Reshaping a nanobody against a flavin reductase domain protein

The target is an FMN-binding flavin reductase domain protein from Bacillota, and the binder is a nanobody. All structures here are modelled, and every statement about binding comes from a prediction rather than a measurement.

Target sequence: MKELHIAQVSEKIINELPDGALLTVESNGKLNTMAIGWATLGRVWNKPILTVMVRFSRFTHDVIKNADSFTVSFSTEGKLKEIIAKCGSKSGRDIDKFKEYNLTPEYVEGIESPYIAEGDLHLVCKMVYKNTMEPELLSDEIKDRWYKDNDYHTIYYGEVVKVLKNE

Starting nanobody: QWQLVESGGGLVQAGGSLRLSCTASGFLVSIFIMGWYRQTAGNEREWVAFIFTFGETDYADSVKGRFTISRDNAKNTVYLQMNSLKPEDTAVYYCAAIVPGTDEFSWGQGTPVTVSS

Here is the predicted structure of the unmutated complex.
Amino acid sequence: MKELHIAQVSEKIINELPDGALLTVESNGKLNTMAIGWATLGRVWNKPILTVMVRFSRFTHDVIKNADSFTVSFSTEGKLKEIIAKCGSKSGRDIDKFKEYNLTPEYVEGIESPYIAEGDLHLVCKMVYKNTMEPELLSDEIKDRWYKDNDYHTIYYGEVVKVLKNE
Amino acid sequence: QWQLVESGGGLVQAGGSLRLSCTASGFLVSIFIMGWYRQTAGNEREWVAFIFTFGETDYADSVKGRFTISRDNAKNTVYLQMNSLKPEDTAVYYCAAIVPGTDEFSWGQGTPVTVSS
């Protein structure tokens, strides 16, 4: 596993998001991973910031709410792409995704949430902020398309503290 | 509104071929993961194939080497070429548009395929 600078991978991350990634969180002895396809990468508070979004209904919502870290693992080539595409149809409440998909958690010193070893690019993040969507601030188009069931997101802001590439 | 319409199913002898089509409206097939699933009575839908946004493909072990997923962006259509068909391939085939991290798979209504021995 090779450490990179975020600027070396920022274009790749944005291009890969439509094919998804795995958001992994560990807090208070609970560990979960879920597929995500919506995220932002930018610079806020003079830090490289990754935002991720978690719906109220997801098991990860219960795990992440008090977490001080998260990771996002990408698979630009290989078997994890299939798993990412499938993960959105099943809840961590119903199955142990690590056992079901043979996923290997790997840890970075000082960070509670592991990354998924089967990925090829990992963003390791410290939690710095969160906010929950205010529905009245959503445009009608976005609300009608994605939130008819009132299952909104909380948006989590992570400082990217390590970028790891599998080579 | 997003819609997927499957076509091309039917009755075929074992060893034969069929080509399924899935035409999308309301969104572009090129910007989502597109897939095929199949379902037999009393069972959950089984994954068959994916085509990813950059064109990579992946297949269930049971269909590797026999089935090919492809995409025609100009026609906004995804295909499943099914060769060397077996009676075990008998199912209703569904096209799906997949947005990772959401509960919303967009599904078509399905096209039945029957493979007789």

Residues are numbered sequentially along each chain, not by an antibody scheme. In the starting design, binder I33, F52 and T53 gather around target D19, while binder W47 and F50 lie against the target helix bearing E82 and K86. In CDR3, P100 and G101 make backbone hydrogen bonds to target G37 and R58 respectively, and T102 rests on target W38. Each variant is made from the best design so far and compared with it.

1. F54R replaces a CDR2 phenylalanine that lies against target N15. Computed binding goes up, and the mutation is kept. The arginine forms a salt bridge with target E16, suggesting that this polar, acidic patch prefers a polar partner to a hydrophobic ring.

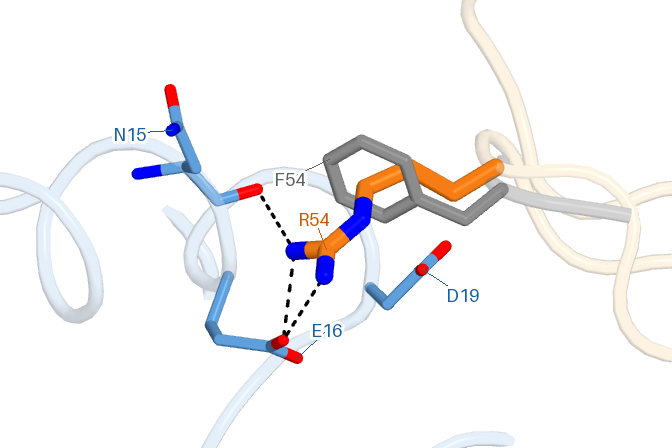
F54R is shown with target N15, E16 and D19, with the old side chain gray, the new one orange and target residues blue. Here and below, any dashes link polar atoms that lie close in one sampled model; the text goes by what most predictions agree on, which may be fewer bonds.

2. I33N in CDR1 comes with F52K in CDR2. Both original residues touch target D19 and A85, and F52 also reaches target K81. Computed binding falls sharply, so neither is kept. The variant cannot be placed reliably on the target. Lost hydrophobic packing is a plausible cause, but the two effects cannot be separated.

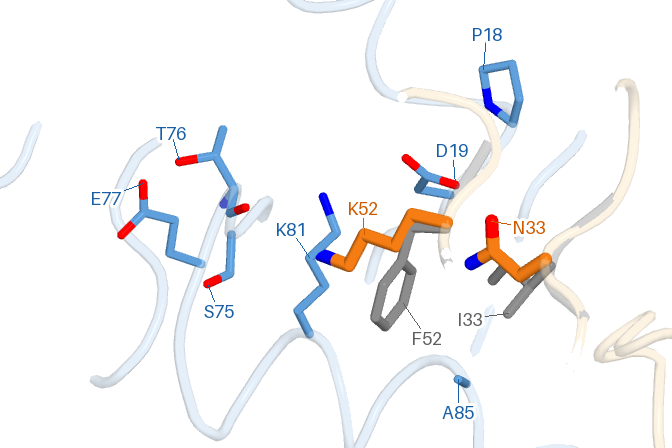
F52K and I33N are laid onto the earlier design's pose, near target D19, K81 and A85.

3. F105I changes a CDR3 residue that only grazes target A85 and S89. Computed binding is about the same, and F105 stays. The isoleucine makes no lasting contact, as might be expected at the edge of the interface. Elsewhere, binder V99 meets target W38, and binder F50 loses target E82.

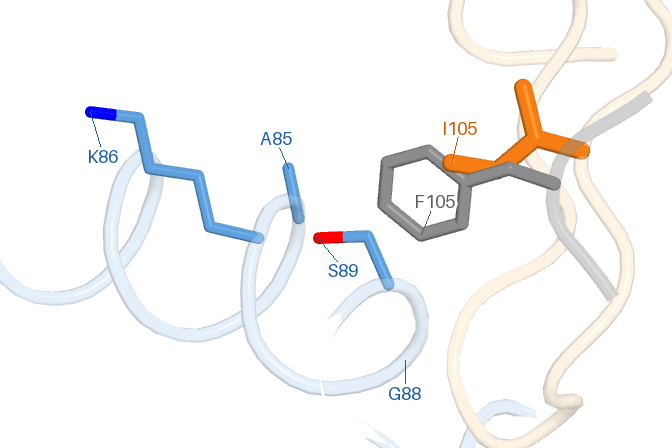
F105I is shown with target A85, K86, G88 and S89.

4. I98V shortens a CDR3 side chain in light contact with target A85. Computed binding holds level, so I98 remains. Valine brushes the same residue, and the missing methyl group seems to matter little.

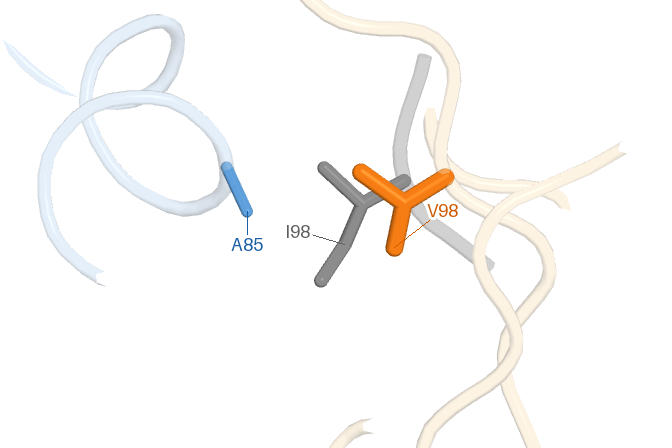
I98V is shown beside target A85.

5. I33F enlarges the CDR1 residue lying on target D19 and A85, while G101L replaces the CDR3 glycine whose backbone bonds to target R58. The result is a large drop in computed binding, and both are discarded. No dependable binding arrangement emerges. Either larger side chain might crowd the interface.

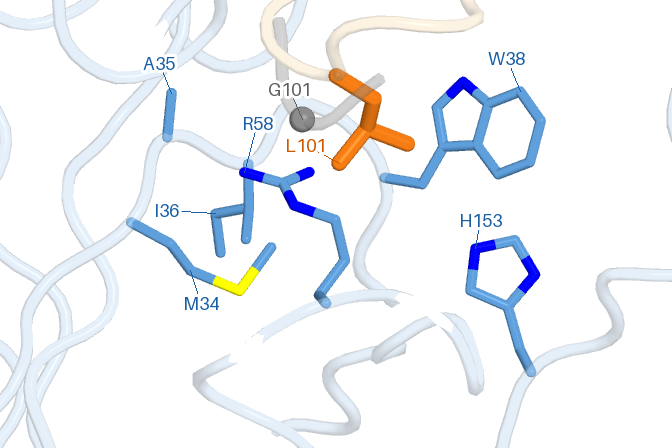
G101L is shown with target residues including I36, W38 and R58.

6. T53H replaces a CDR2 threonine that touches target P18 and hydrogen-bonds to target D19, and I98E puts an acid in CDR3 near target A85. Computed binding goes far down, and the pair is dropped. The model is too uncertain to show contacts. Losing the threonine hydroxyl or burying a charge could each be responsible.

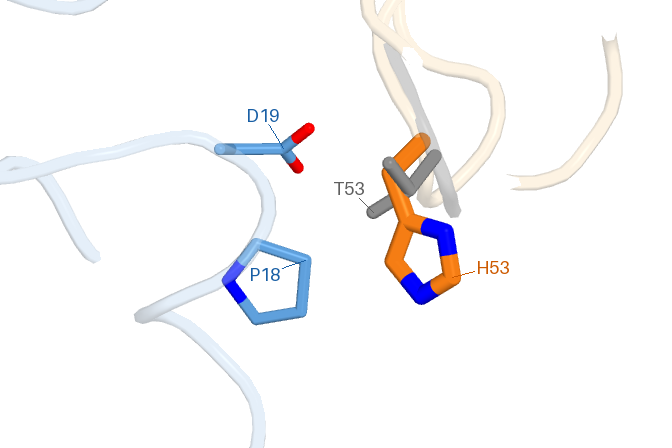
T53H is shown with target P18 and D19.

7. F52Q exchanges the CDR2 ring lying against target D19, K81 and A85 for an amide. Computed binding drops steeply, so F52 stays. The nanobody's position becomes uncertain from this mutation alone, which suggests that the ring's packing anchors it.

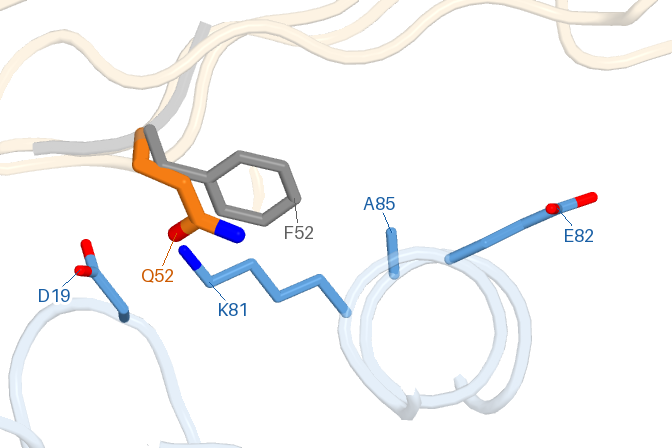
F52Q is shown with target D19, K81, E82 and A85.

8. I31K changes a CDR1 residue with no stable target contact, and D58S removes a CDR2 acid close to target E82. Computed binding rises, and both mutations are carried forward. Binder S58 hydrogen-bonds to target E82, K31 just reaches target P18, and binder Y37 gains a hydrogen bond to target S89. Relief of charge repulsion is a likely contributor, although neither mutation is tested alone.

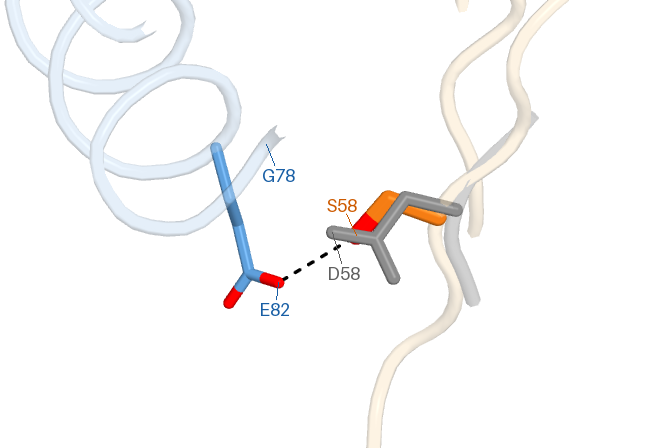
D58S is shown with target G78 and E82.

9. R54F and S58D restore two starting residues in CDR2, replacing the partners of target E16 and E82. Computed binding goes down, so R54 and S58 remain. The phenylalanine returns to target N15, and the aspartate again sits near the negative charge of target E82. The lost polar bonds and renewed repulsion probably account for the decline.

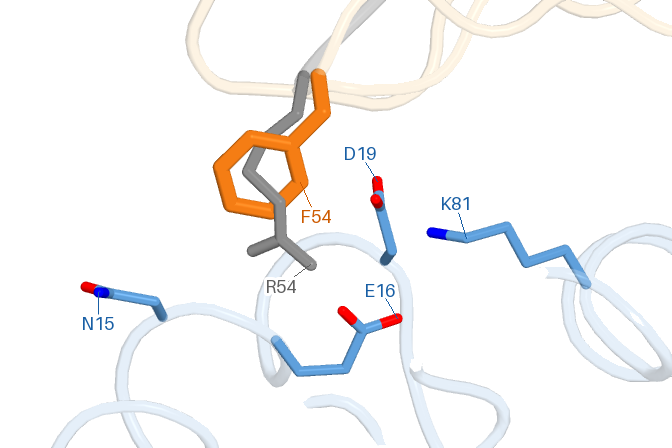
R54F is shown with target N15, E16, D19 and K81.

10. F52G removes the CDR2 side chain that spans target D19, K81 and A85. A large loss of computed binding follows, and the mutation is rejected. Glycine hardly reaches target D19 and presumably leaves a gap where the ring sat.

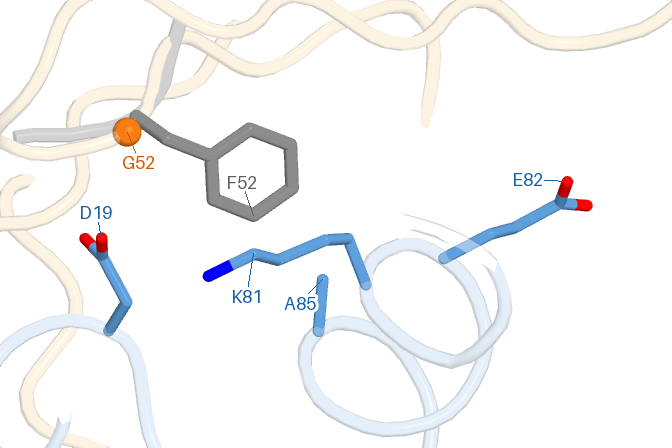
F52G is shown with target D19, K81, E82 and A85.

11. F105W enlarges a CDR3 ring that has no consistent target contact in the best design so far. Computed binding changes little, and F105 is retained. Tryptophan settles against target G88, while the bond from binder Y37 to target S89 disappears. An added contact need not bring a net gain.

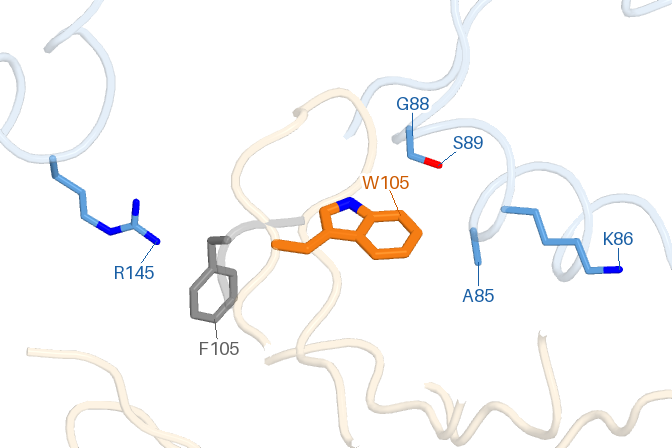
F105W is shown with target residues including G88, S89 and R145.

12. R54H replaces the CDR2 arginine that pairs with target E16 but also lies near positively charged target K81. There is no clear shift in computed binding, so R54 stays. Histidine rests against target N15 and hydrogen-bonds to its backbone. Another polar contact can apparently stand in for the salt bridge.

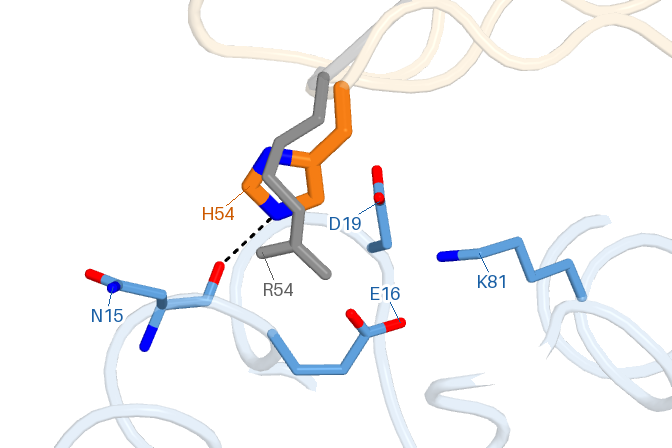
R54H is shown with target N15, E16, D19 and K81.

13. T102E puts an acid at the CDR3 position resting on target W38. Computed binding goes up, and the mutation joins the best design so far. Glutamate keeps that contact and adds a salt bridge to target R55, while binder P100 gains target P18 and binder Y37 loses its bond to target S89. The longer side chain probably helps by lying along the ring while reaching a positive charge.

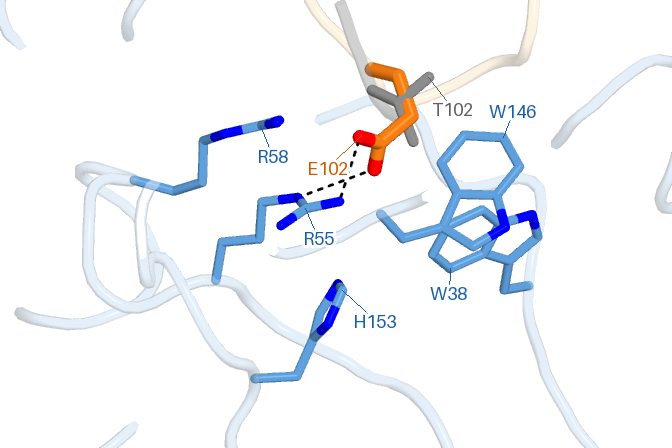
T102E is shown with target residues including W38, R55 and R58.

14. F52N puts a small amide in place of the CDR2 ring contacting target D19, K81 and A85. This lowers computed binding and is not kept. Asparagine touches only target D19, and binder S58 loses its bond to target E82. The side chain seems too small to cover the patch.

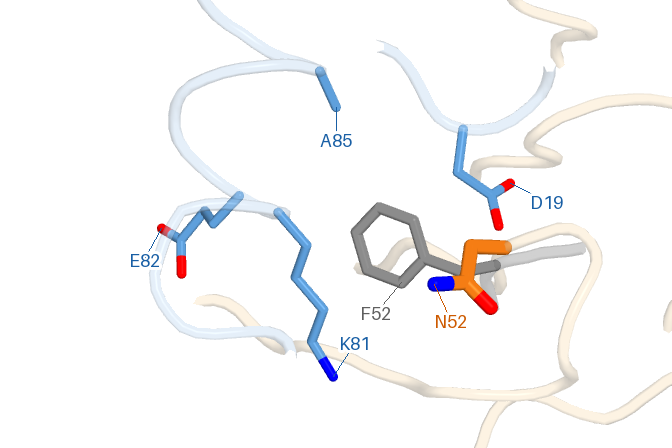
F52N is shown with target D19, K81, E82 and A85.

15. G101R adds a long, basic side chain where the CDR3 backbone bonds to target R58. Computed binding declines, and G101 stays. That bond is lost, the arginine lies near target R55, and binder V99 and E102 both come away from target W38. Charge repulsion and a displaced loop are likely reasons.

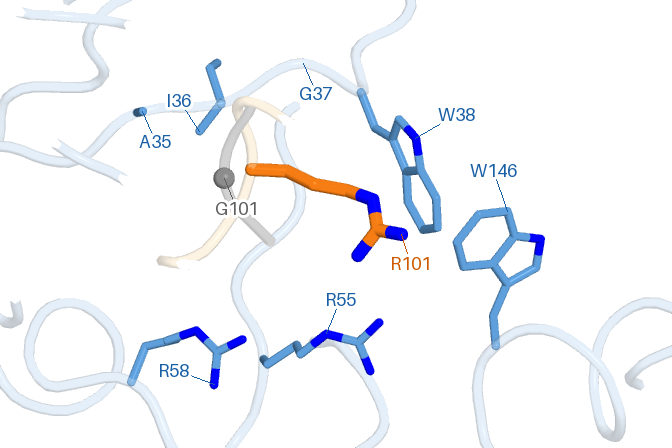
G101R is shown with target residues including W38, R55 and R58.

16. F52V trades the CDR2 ring on target D19, K81 and A85 for a smaller hydrophobic group. Computed binding goes down, so F52 is kept. Valine retains only target D19, and binder T53 loses target P18. Hydrophobic character without the ring's reach appears insufficient.

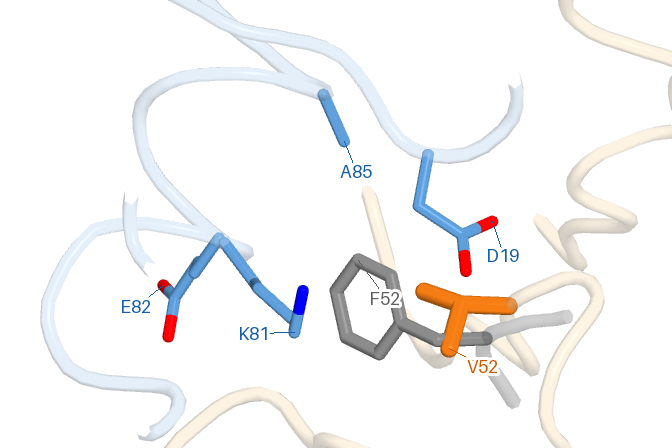
F52V is shown with target D19, K81, E82 and A85.

17. R54K swaps the CDR2 arginine paired with target E16 for another basic residue. Computed binding is essentially unchanged, and R54 remains. Lysine instead forms a salt bridge with target D19 and a hydrogen bond to the backbone of target N15, so this patch seems to offer several comparable polar partners.

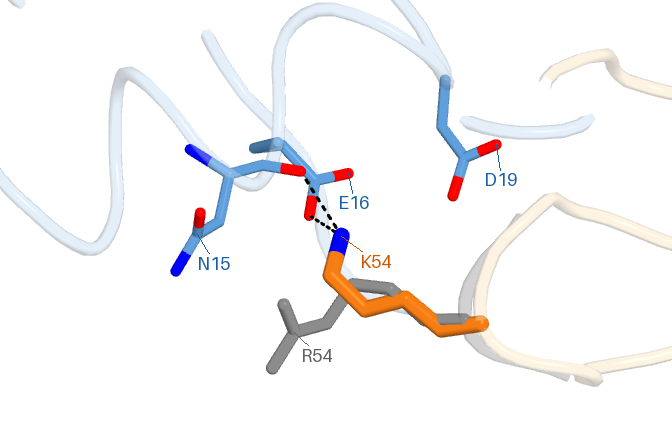
R54K is shown with target N15, E16 and D19.

The best design overall is variant 13, which carries I31K, F54R, D58S and T102E. Its computed binding is far above that of the start, and its interface is predicted with confidence.

Final nanobody: QWQLVESGGGLVQAGGSLRLSCTASGFLVSKFIMGWYRQTAGNEREWVAFIFTRGETSYADSVKGRFTISRDNAKNTVYLQMNSLKPEDTAVYYCAAIVPGEDEFSWGQGTPVTVSS

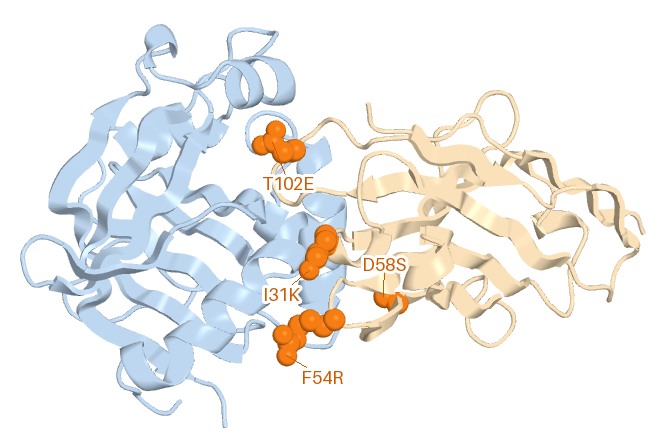
The final complex is shown with the target pale blue, the binder pale orange and the side chains that differ from the start as orange spheres.

Against this target, the predictions favor a hydrophobic center bordered by well-matched polar groups. Binder F52 is the clearest requirement, since its ring covers target D19, K81 and A85 and every replacement tried lowers computed binding. Binder I33 and T53 flank it and seem worth preserving, though they are changed only alongside other mutations. Binder W47, F50 and P100 also carry the modelled interface but are untested.

Around that center, the predictions favor a polar hydrogen-bond donor at binder position 54, where arginine, histidine and lysine do about equally well, and glutamate at 102, facing target W38 and R55. A small neutral residue at binder 58 appears to suit target E82, with the caveat that serine arrives together with I31K. Glycine is preferred at binder 101, while hydrophobic swaps at 98 and 105 make little difference. The changes to avoid are those that remove the central ring, add bulk at binder 101, or set a like charge beside target E82 or R55.